Interviewer: The target is a DUF960 domain-containing protein from Erysipelotrichales, possibly just one domain of it: MFDNKRYLTRGIAFKVPLTIQLLIWQMIDKLRDKRSKVDYLQVFKVKHSDRHIIIEQSSSEPVFKDTFEFHTASVGTDEAEQVYTVWVMDDGEHTLMLFPEER

The starting design is a 78-residue minibinder: METIEDLFNDKNEKKAVKIAKKQYGPNYSDNTVAIILLLMLAEKGGTLEMKEGEDYQELTFTYKGKSKTLKFPKYEEQ

In silico complex, binder last:
């Protein structure tokens, strides 16, 4: 699972930084290395803050959780905190990264 | 792994290219390869920090007290 051709939506391409996309793909690759059975839907909660980016991965069937923390070097900029959800889904033929509202 | 410069070698770059091809197909960008390389190296040792601008990101990789900073567009089409 998650070993077919990978796609992302225009929403992801224009709204999710390339580094975050690549981190999510890395977390998918690690999931495949760690588990023989995985949920077709992986949920990533992405949290941007002043000092950290936190990506929380979760799925239900089977239950799986993982977290990645990425430190940011704040340079006098006070960006508002951002929290958003990204899905990665395998429909049997394609793997798609998308926002939940794009399903 | 010896020095930070030793980590930015042809072998590791070729691994990053292989991953980029897997994730984005044959039309992967040089920026994708560079970011994957930094993520790979940070996973194995060292630390990676990001400075975000409006249209760009700077990634600083630190290993054994030495740092290398690379700058990328924040968004790009593949």

How does it sit?

Designer: Every structure and binding effect here is a model prediction, not an experimental finding. The binder's first two helices lie against the target helix bearing L22, W25 and D29. Binder strand residues L48, M50 and L59 gather around target F70, while K74 and Y75, in the binder's tail, meet the target stretch from F14 to L18.

Interviewer: Does replacing the binder's I with F at position 36 help or hurt?

Designer: It hurts, in the prediction. Both side chains pack against target L22 from the second helix, so the ring gains no new partner, and binder L59 loses touch with target F70. The extra bulk may disturb the fit. I36 stays.

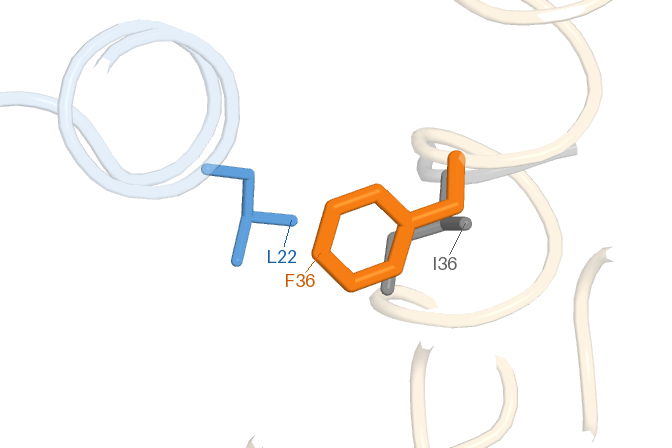
I to F at position 36 beside target L22, with the old side chain gray, the new one orange and target residues blue. In every panel, a dashed line is a polar contact in that particular model; the text goes by what most predictions agree on, which may be fewer bonds.

Interviewer: With Y to E at position 75, is binding stronger or weaker?

Designer: Much weaker, as modelled. Y75 lies across target F14, K15, V16 and P17, whereas the E design cannot be placed reliably. A small charged group is probably a poor substitute for that broad ring, so Y75 remains.

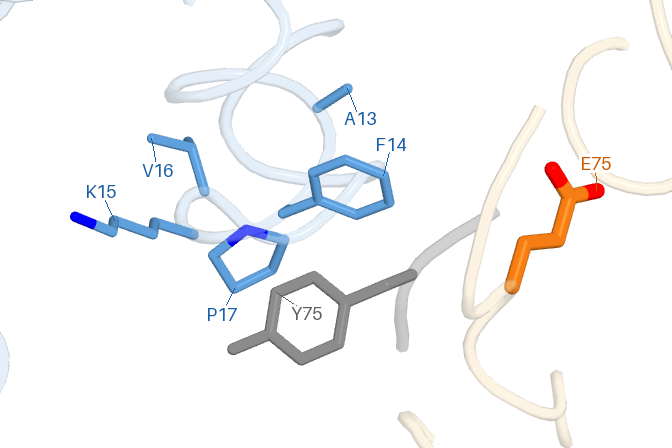
Y to E at position 75, overlaid on the earlier pose, with target A13 through P17.

Interviewer: Does K to Y at position 22 leave the target bound more firmly?

Designer: Yes, more firmly, by prediction. K22, in the first helix, forms a salt bridge with target D29 but sits near the like charges of target R6 and R32. Y22 instead packs against R6 and hydrogen bonds to the target backbone at N4. Relief from repulsion plausibly outweighs the lost bridge. This becomes the best design so far.

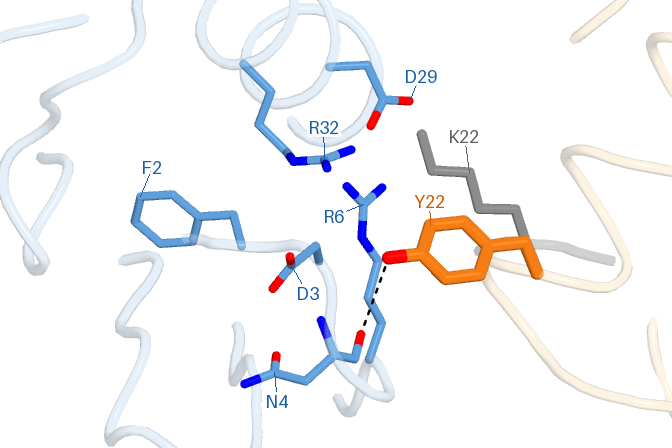
K to Y at position 22, with target F2, D3, N4, R6, D29 and R32.

Interviewer: Is E to L at position 77 a gain-of-affinity replacement?

Designer: No, predicted affinity is essentially unchanged. E77, in the tail, only grazes target F14, and L77 rests on target A13. That contact seems too peripheral to matter, and E77 stays.

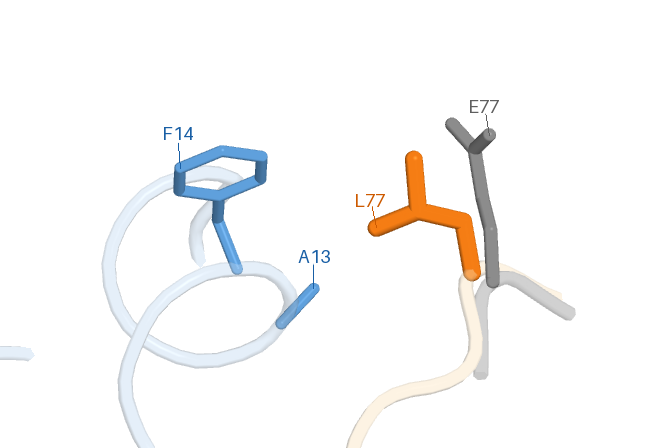
E to L at position 77, with target A13 and F14.

Interviewer: What happens to binding with Q to W at position 23 together with E to K at position 54?

Designer: Predicted binding increases. Q23, in the first helix, packs on target W25 and hydrogen bonds to D29. W23 keeps both and spreads over target R6, L22, Q26 and D29. In a binder loop, E54 hardly reaches target E79, while K54 makes a backbone hydrogen bond with it. Broader packing and a more compatible charge could each contribute, and this design cannot separate them. Both carry forward.

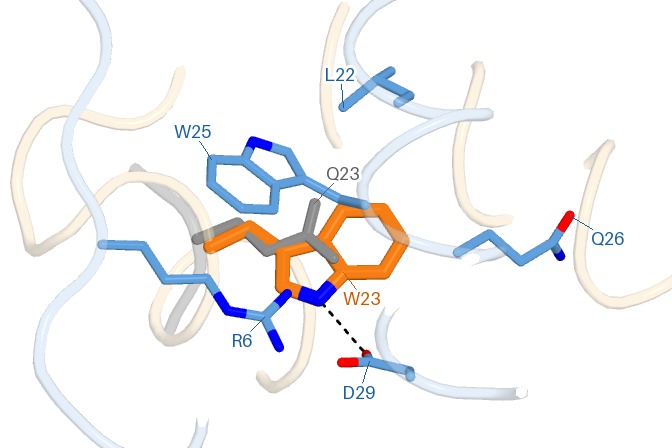
Q to W at position 23, with target R6, L22, W25, Q26 and D29.

Interviewer: Does Y to M at position 22 help or hurt?

Designer: Neither, the model suggests. In the best design so far, Y22 packs on target R6 and hydrogen bonds to it and to the backbone of target F2. M22 merely brushes R6, though binder E52 gains a backbone bond to target V75. Since M does about as well, shedding the positive charge here may matter more than the ring's contacts. Y22 stays.

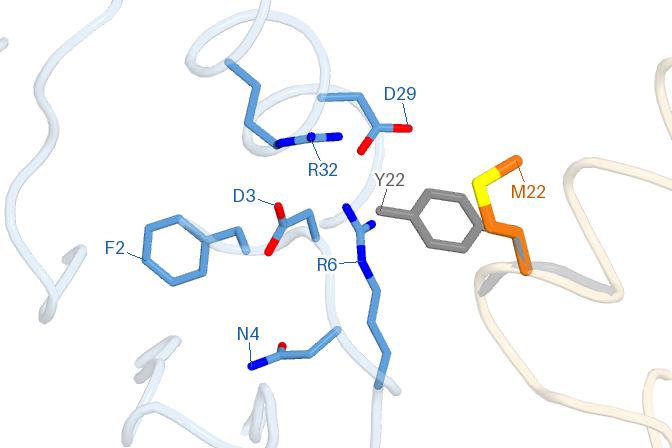
Y to M at position 22, with target F2, D3, N4, R6, D29 and R32.

Interviewer: Take W to D at position 23 with K to Y at position 74. Stronger or weaker?

Designer: Far weaker in the prediction, with no dependable pose. D would give up the broad packing of W23 and put a negative charge near target D29. The other replacement alters K74, which packs on target P17 and shares a backbone hydrogen bond with L18. Either could be responsible, and neither is kept.

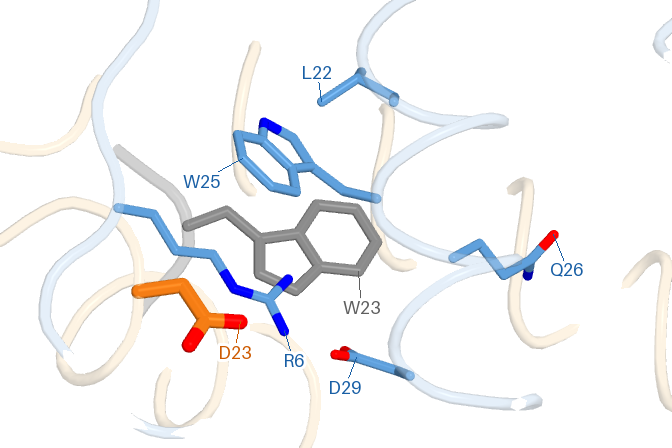
W to D at position 23, overlaid on the earlier pose, with target R6, L22, W25, Q26 and D29.

Interviewer: Do L to V at position 48 and Q to N at position 57 hold the target more firmly than the best design so far?

Designer: No, much less firmly, as computed. On neighboring binder strands, L48 packs against target F70 and Q57 hydrogen bonds to target T19. Both replacements are shorter and might fall short of those partners, but with no trustworthy pose and both made at once, the cause is unresolved. Both are dropped.

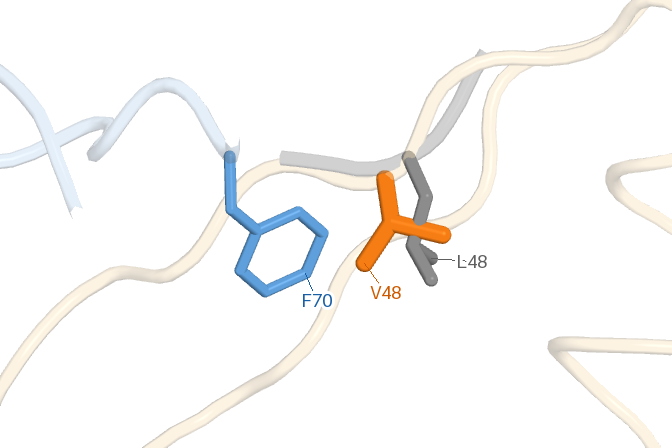
L to V at position 48, overlaid on the earlier pose, with target F70.

Interviewer: Does E to Q at position 43 gain affinity?

Designer: No, modelled affinity is about the same. E43, in the second helix, packs against target K30 and forms a salt bridge with it. Q43 packs on target Q26 instead, and binder E52 gains backbone bonds to target A73 and V75. The bridge looks dispensable, or its loss is offset. E43 stays.

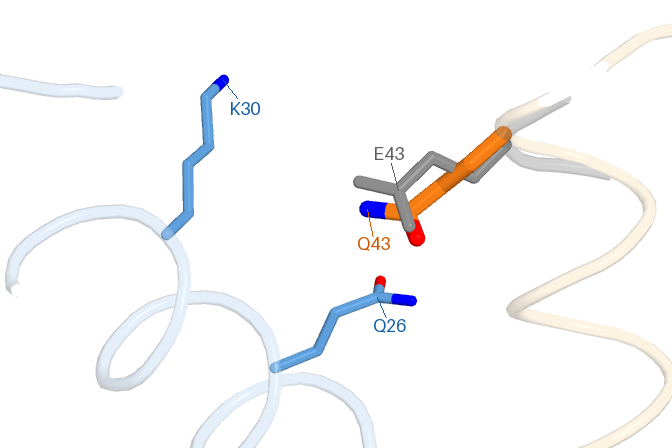
E to Q at position 43, with target Q26 and K30.

Interviewer: What happens with W to L at position 23?

Designer: Predicted binding decreases sharply. L23 still touches target R6 and W25, but loses L22, Q26 and D29, including the hydrogen bond. Binder Y24 also comes off target W25. L appears too small for this surface and has no side-chain donor, so W23 remains.

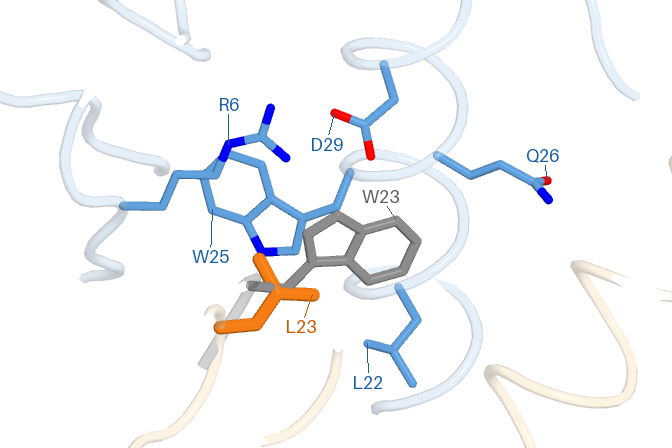
W to L at position 23, with target R6, L22, W25, Q26 and D29.

Interviewer: Does E to I at position 77 help or hurt?

Designer: Neither, by prediction. E77 now packs on target F14, and I77 touches both A13 and F14. As with L, a nonpolar side chain at this edge seems to add little. E77 stays.

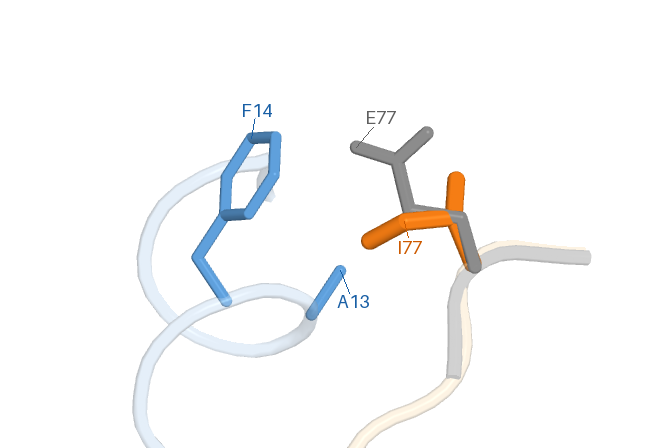
E to I at position 77, with target A13 and F14.

Interviewer: Is binding stronger or weaker with E to K at position 52?

Designer: It is predicted to be far weaker. E52, on the first strand, hydrogen bonds to target H48 but lies near the like charge of target E79. K52 removes that repulsion and bonds to the target backbone at S49, A73 and V75, yet loses H48. That bond may be valuable, though the contacts hardly explain so large a drop. E52 is retained.

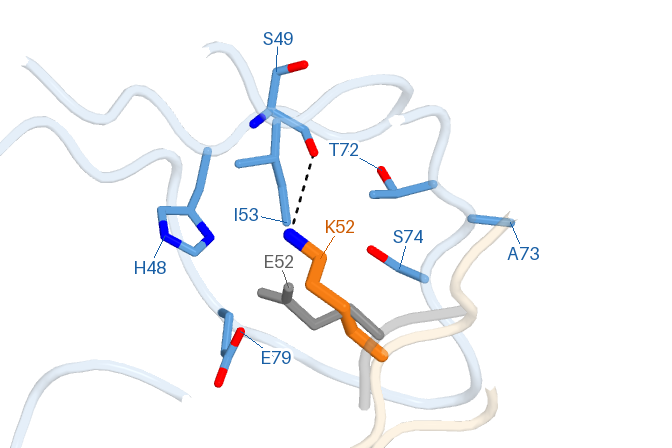
E to K at position 52, with target H48, S49, I53, T72, A73, S74 and E79.

Interviewer: Does W to F at position 23 give a firmer hold on the target?

Designer: No, the expected hold is much looser, and the model finds no convincing placement. F is aromatic, but smaller than W and without its ring NH to offer target D29. Together with the L design, this suggests the site wants the size of W, its hydrogen bond, or both. W23 stays.

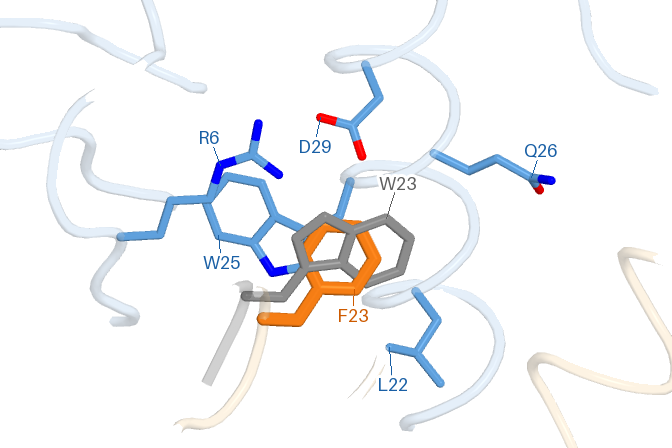
W to F at position 23, overlaid on the earlier pose, with target R6, L22, W25, Q26 and D29.

Interviewer: Is E to Y at position 52 a gain-of-affinity replacement?

Designer: No, it reduces predicted affinity. Y52 packs against target H48 and I53 but, like K, lacks the hydrogen bond to H48. Packing apparently cannot make up for it, and E52 remains.

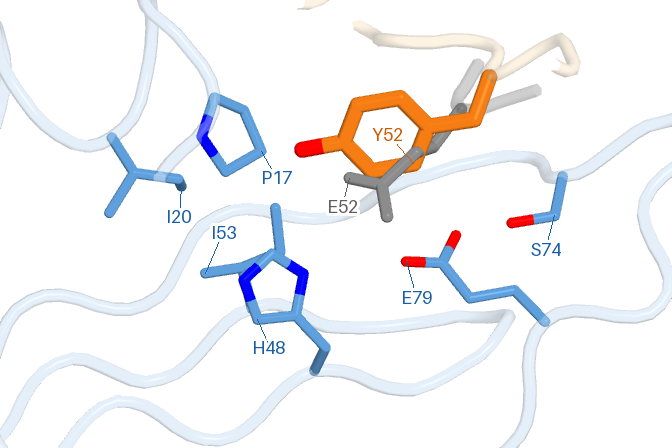
E to Y at position 52, with target P17, I20, H48, I53, S74 and E79.

Interviewer: What does L to F at position 39 do to binding?

Designer: Computed binding increases. L39, in the second helix, touches target L22 and L23, while F39 packs only on L23. Elsewhere, binder F72 gains target T19, E52 packs on target H48, and E43 hydrogen bonds to target Q26. Some contacts go, including a backbone bond from binder M50 to target H71. The ring may reseat the interface favorably, since its own contacts don't explain the gain. This is now the best design so far.

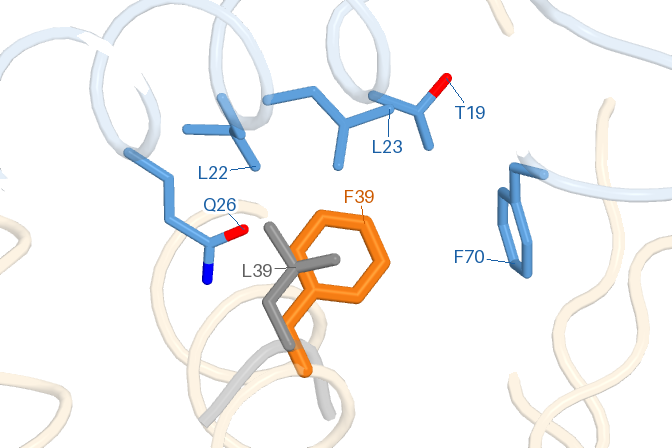
L to F at position 39, with target T19, L22, L23, Q26 and F70.

Interviewer: Does E to F at position 52 help or hurt?

Designer: The prediction is that it hurts. F52 packs widely, on target P17, T19, I20, H48 and I53, but loses the hydrogen bond to H48 and the backbone bonds E52 now makes with target A73 and V75. Binder L48 also leaves target F70. Again, polar pairing seems worth more here than added packing, so E52 stays.

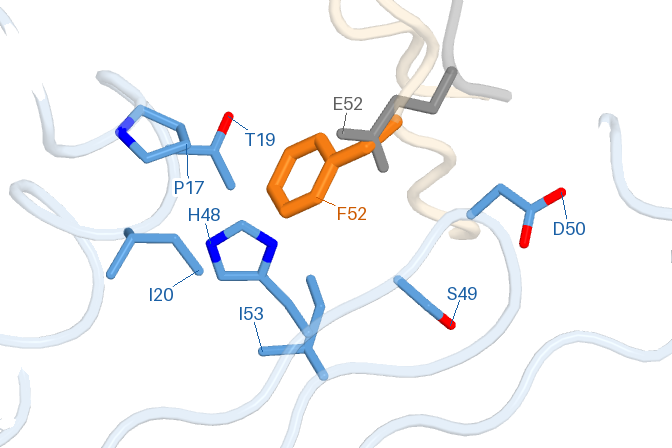
E to F at position 52, with target P17, T19, I20, H48, S49, D50 and I53.

Interviewer: Stronger or weaker with Y to L at position 75?

Designer: Far weaker, as modelled, with no reliable pose. Y75 spans target F14 through P17, and since neither E nor L can stand in, nonpolar character alone seems insufficient. The broad ring probably matters, and it stays.

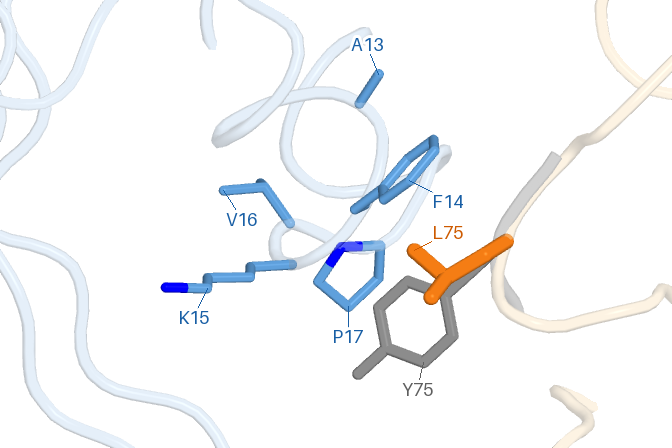
Y to L at position 75, overlaid on the earlier pose, with target A13 through P17.

Interviewer: With T to I at position 32 and Q to M at position 57, is the target bound more firmly?

Designer: No, far less firmly, by prediction. T32, in the second helix, only skims target L18 and L22, while I32 packs on L18. M57 touches target T19 without the hydrogen bond of Q57, and binder L59 loses target F70. Those losses may matter, but the blame cannot be assigned to either replacement alone. Neither is kept.

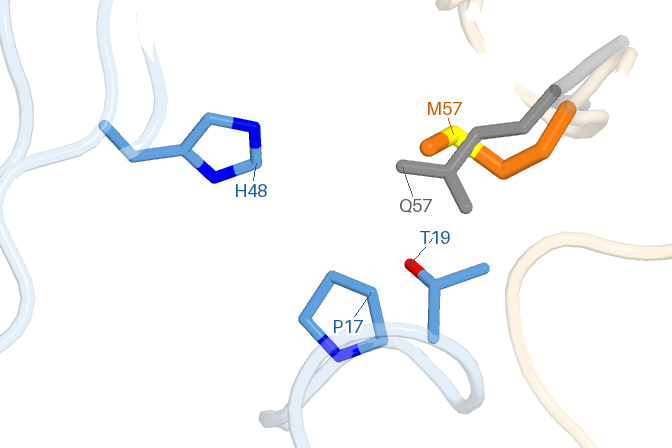
Q to M at position 57, with target P17, T19 and H48.

Interviewer: Which design is best overall?

Designer: The one combining K to Y at position 22, Q to W at position 23, L to F at position 39 and E to K at position 54. It is predicted to bind far better than the start, with a confidently modelled interface.

Its sequence is: METIEDLFNDKNEKKAVKIAKYWYGPNYSDNTVAIILLFMLAEKGGTLEMKEGKDYQELTFTYKGKSKTLKFPKYEEQ

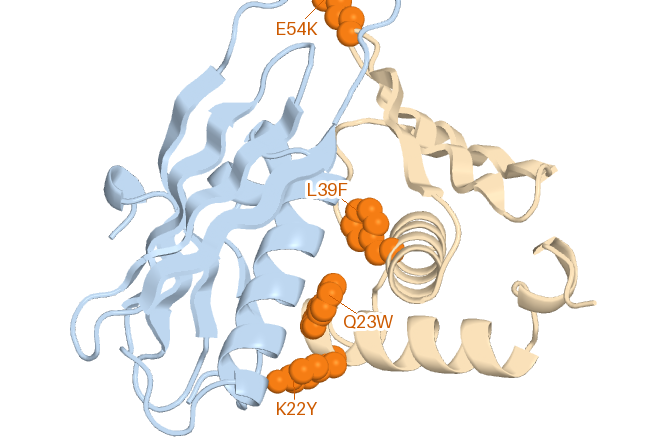
The final complex, with the target pale blue, the binder pale orange and side chains that differ from the start as orange spheres.

Interviewer: What does this target want from a binder?

Designer: The predictions favor W at binder position 23, covering the surface around target W25 and bonding to D29, and Y at 75, lying across target F14 to P17. At 22, near target R6 and R32, they favor an uncharged residue, with Y and M about equal. F suits 39 against target L23, while I does better than F at 36 against target L22. At 52 they favor E, bonded to target H48.

The favored design also keeps binder L48, M50 and L59 around target F70, Q57 bonded to target T19, and K54 and K74, though none is tested alone. Positions 43 and 77 tolerate the replacements tried. The predictions argue against smaller side chains at 23 and 75, positive charge at 22, and K or aromatic rings at 52, even where those add contacts.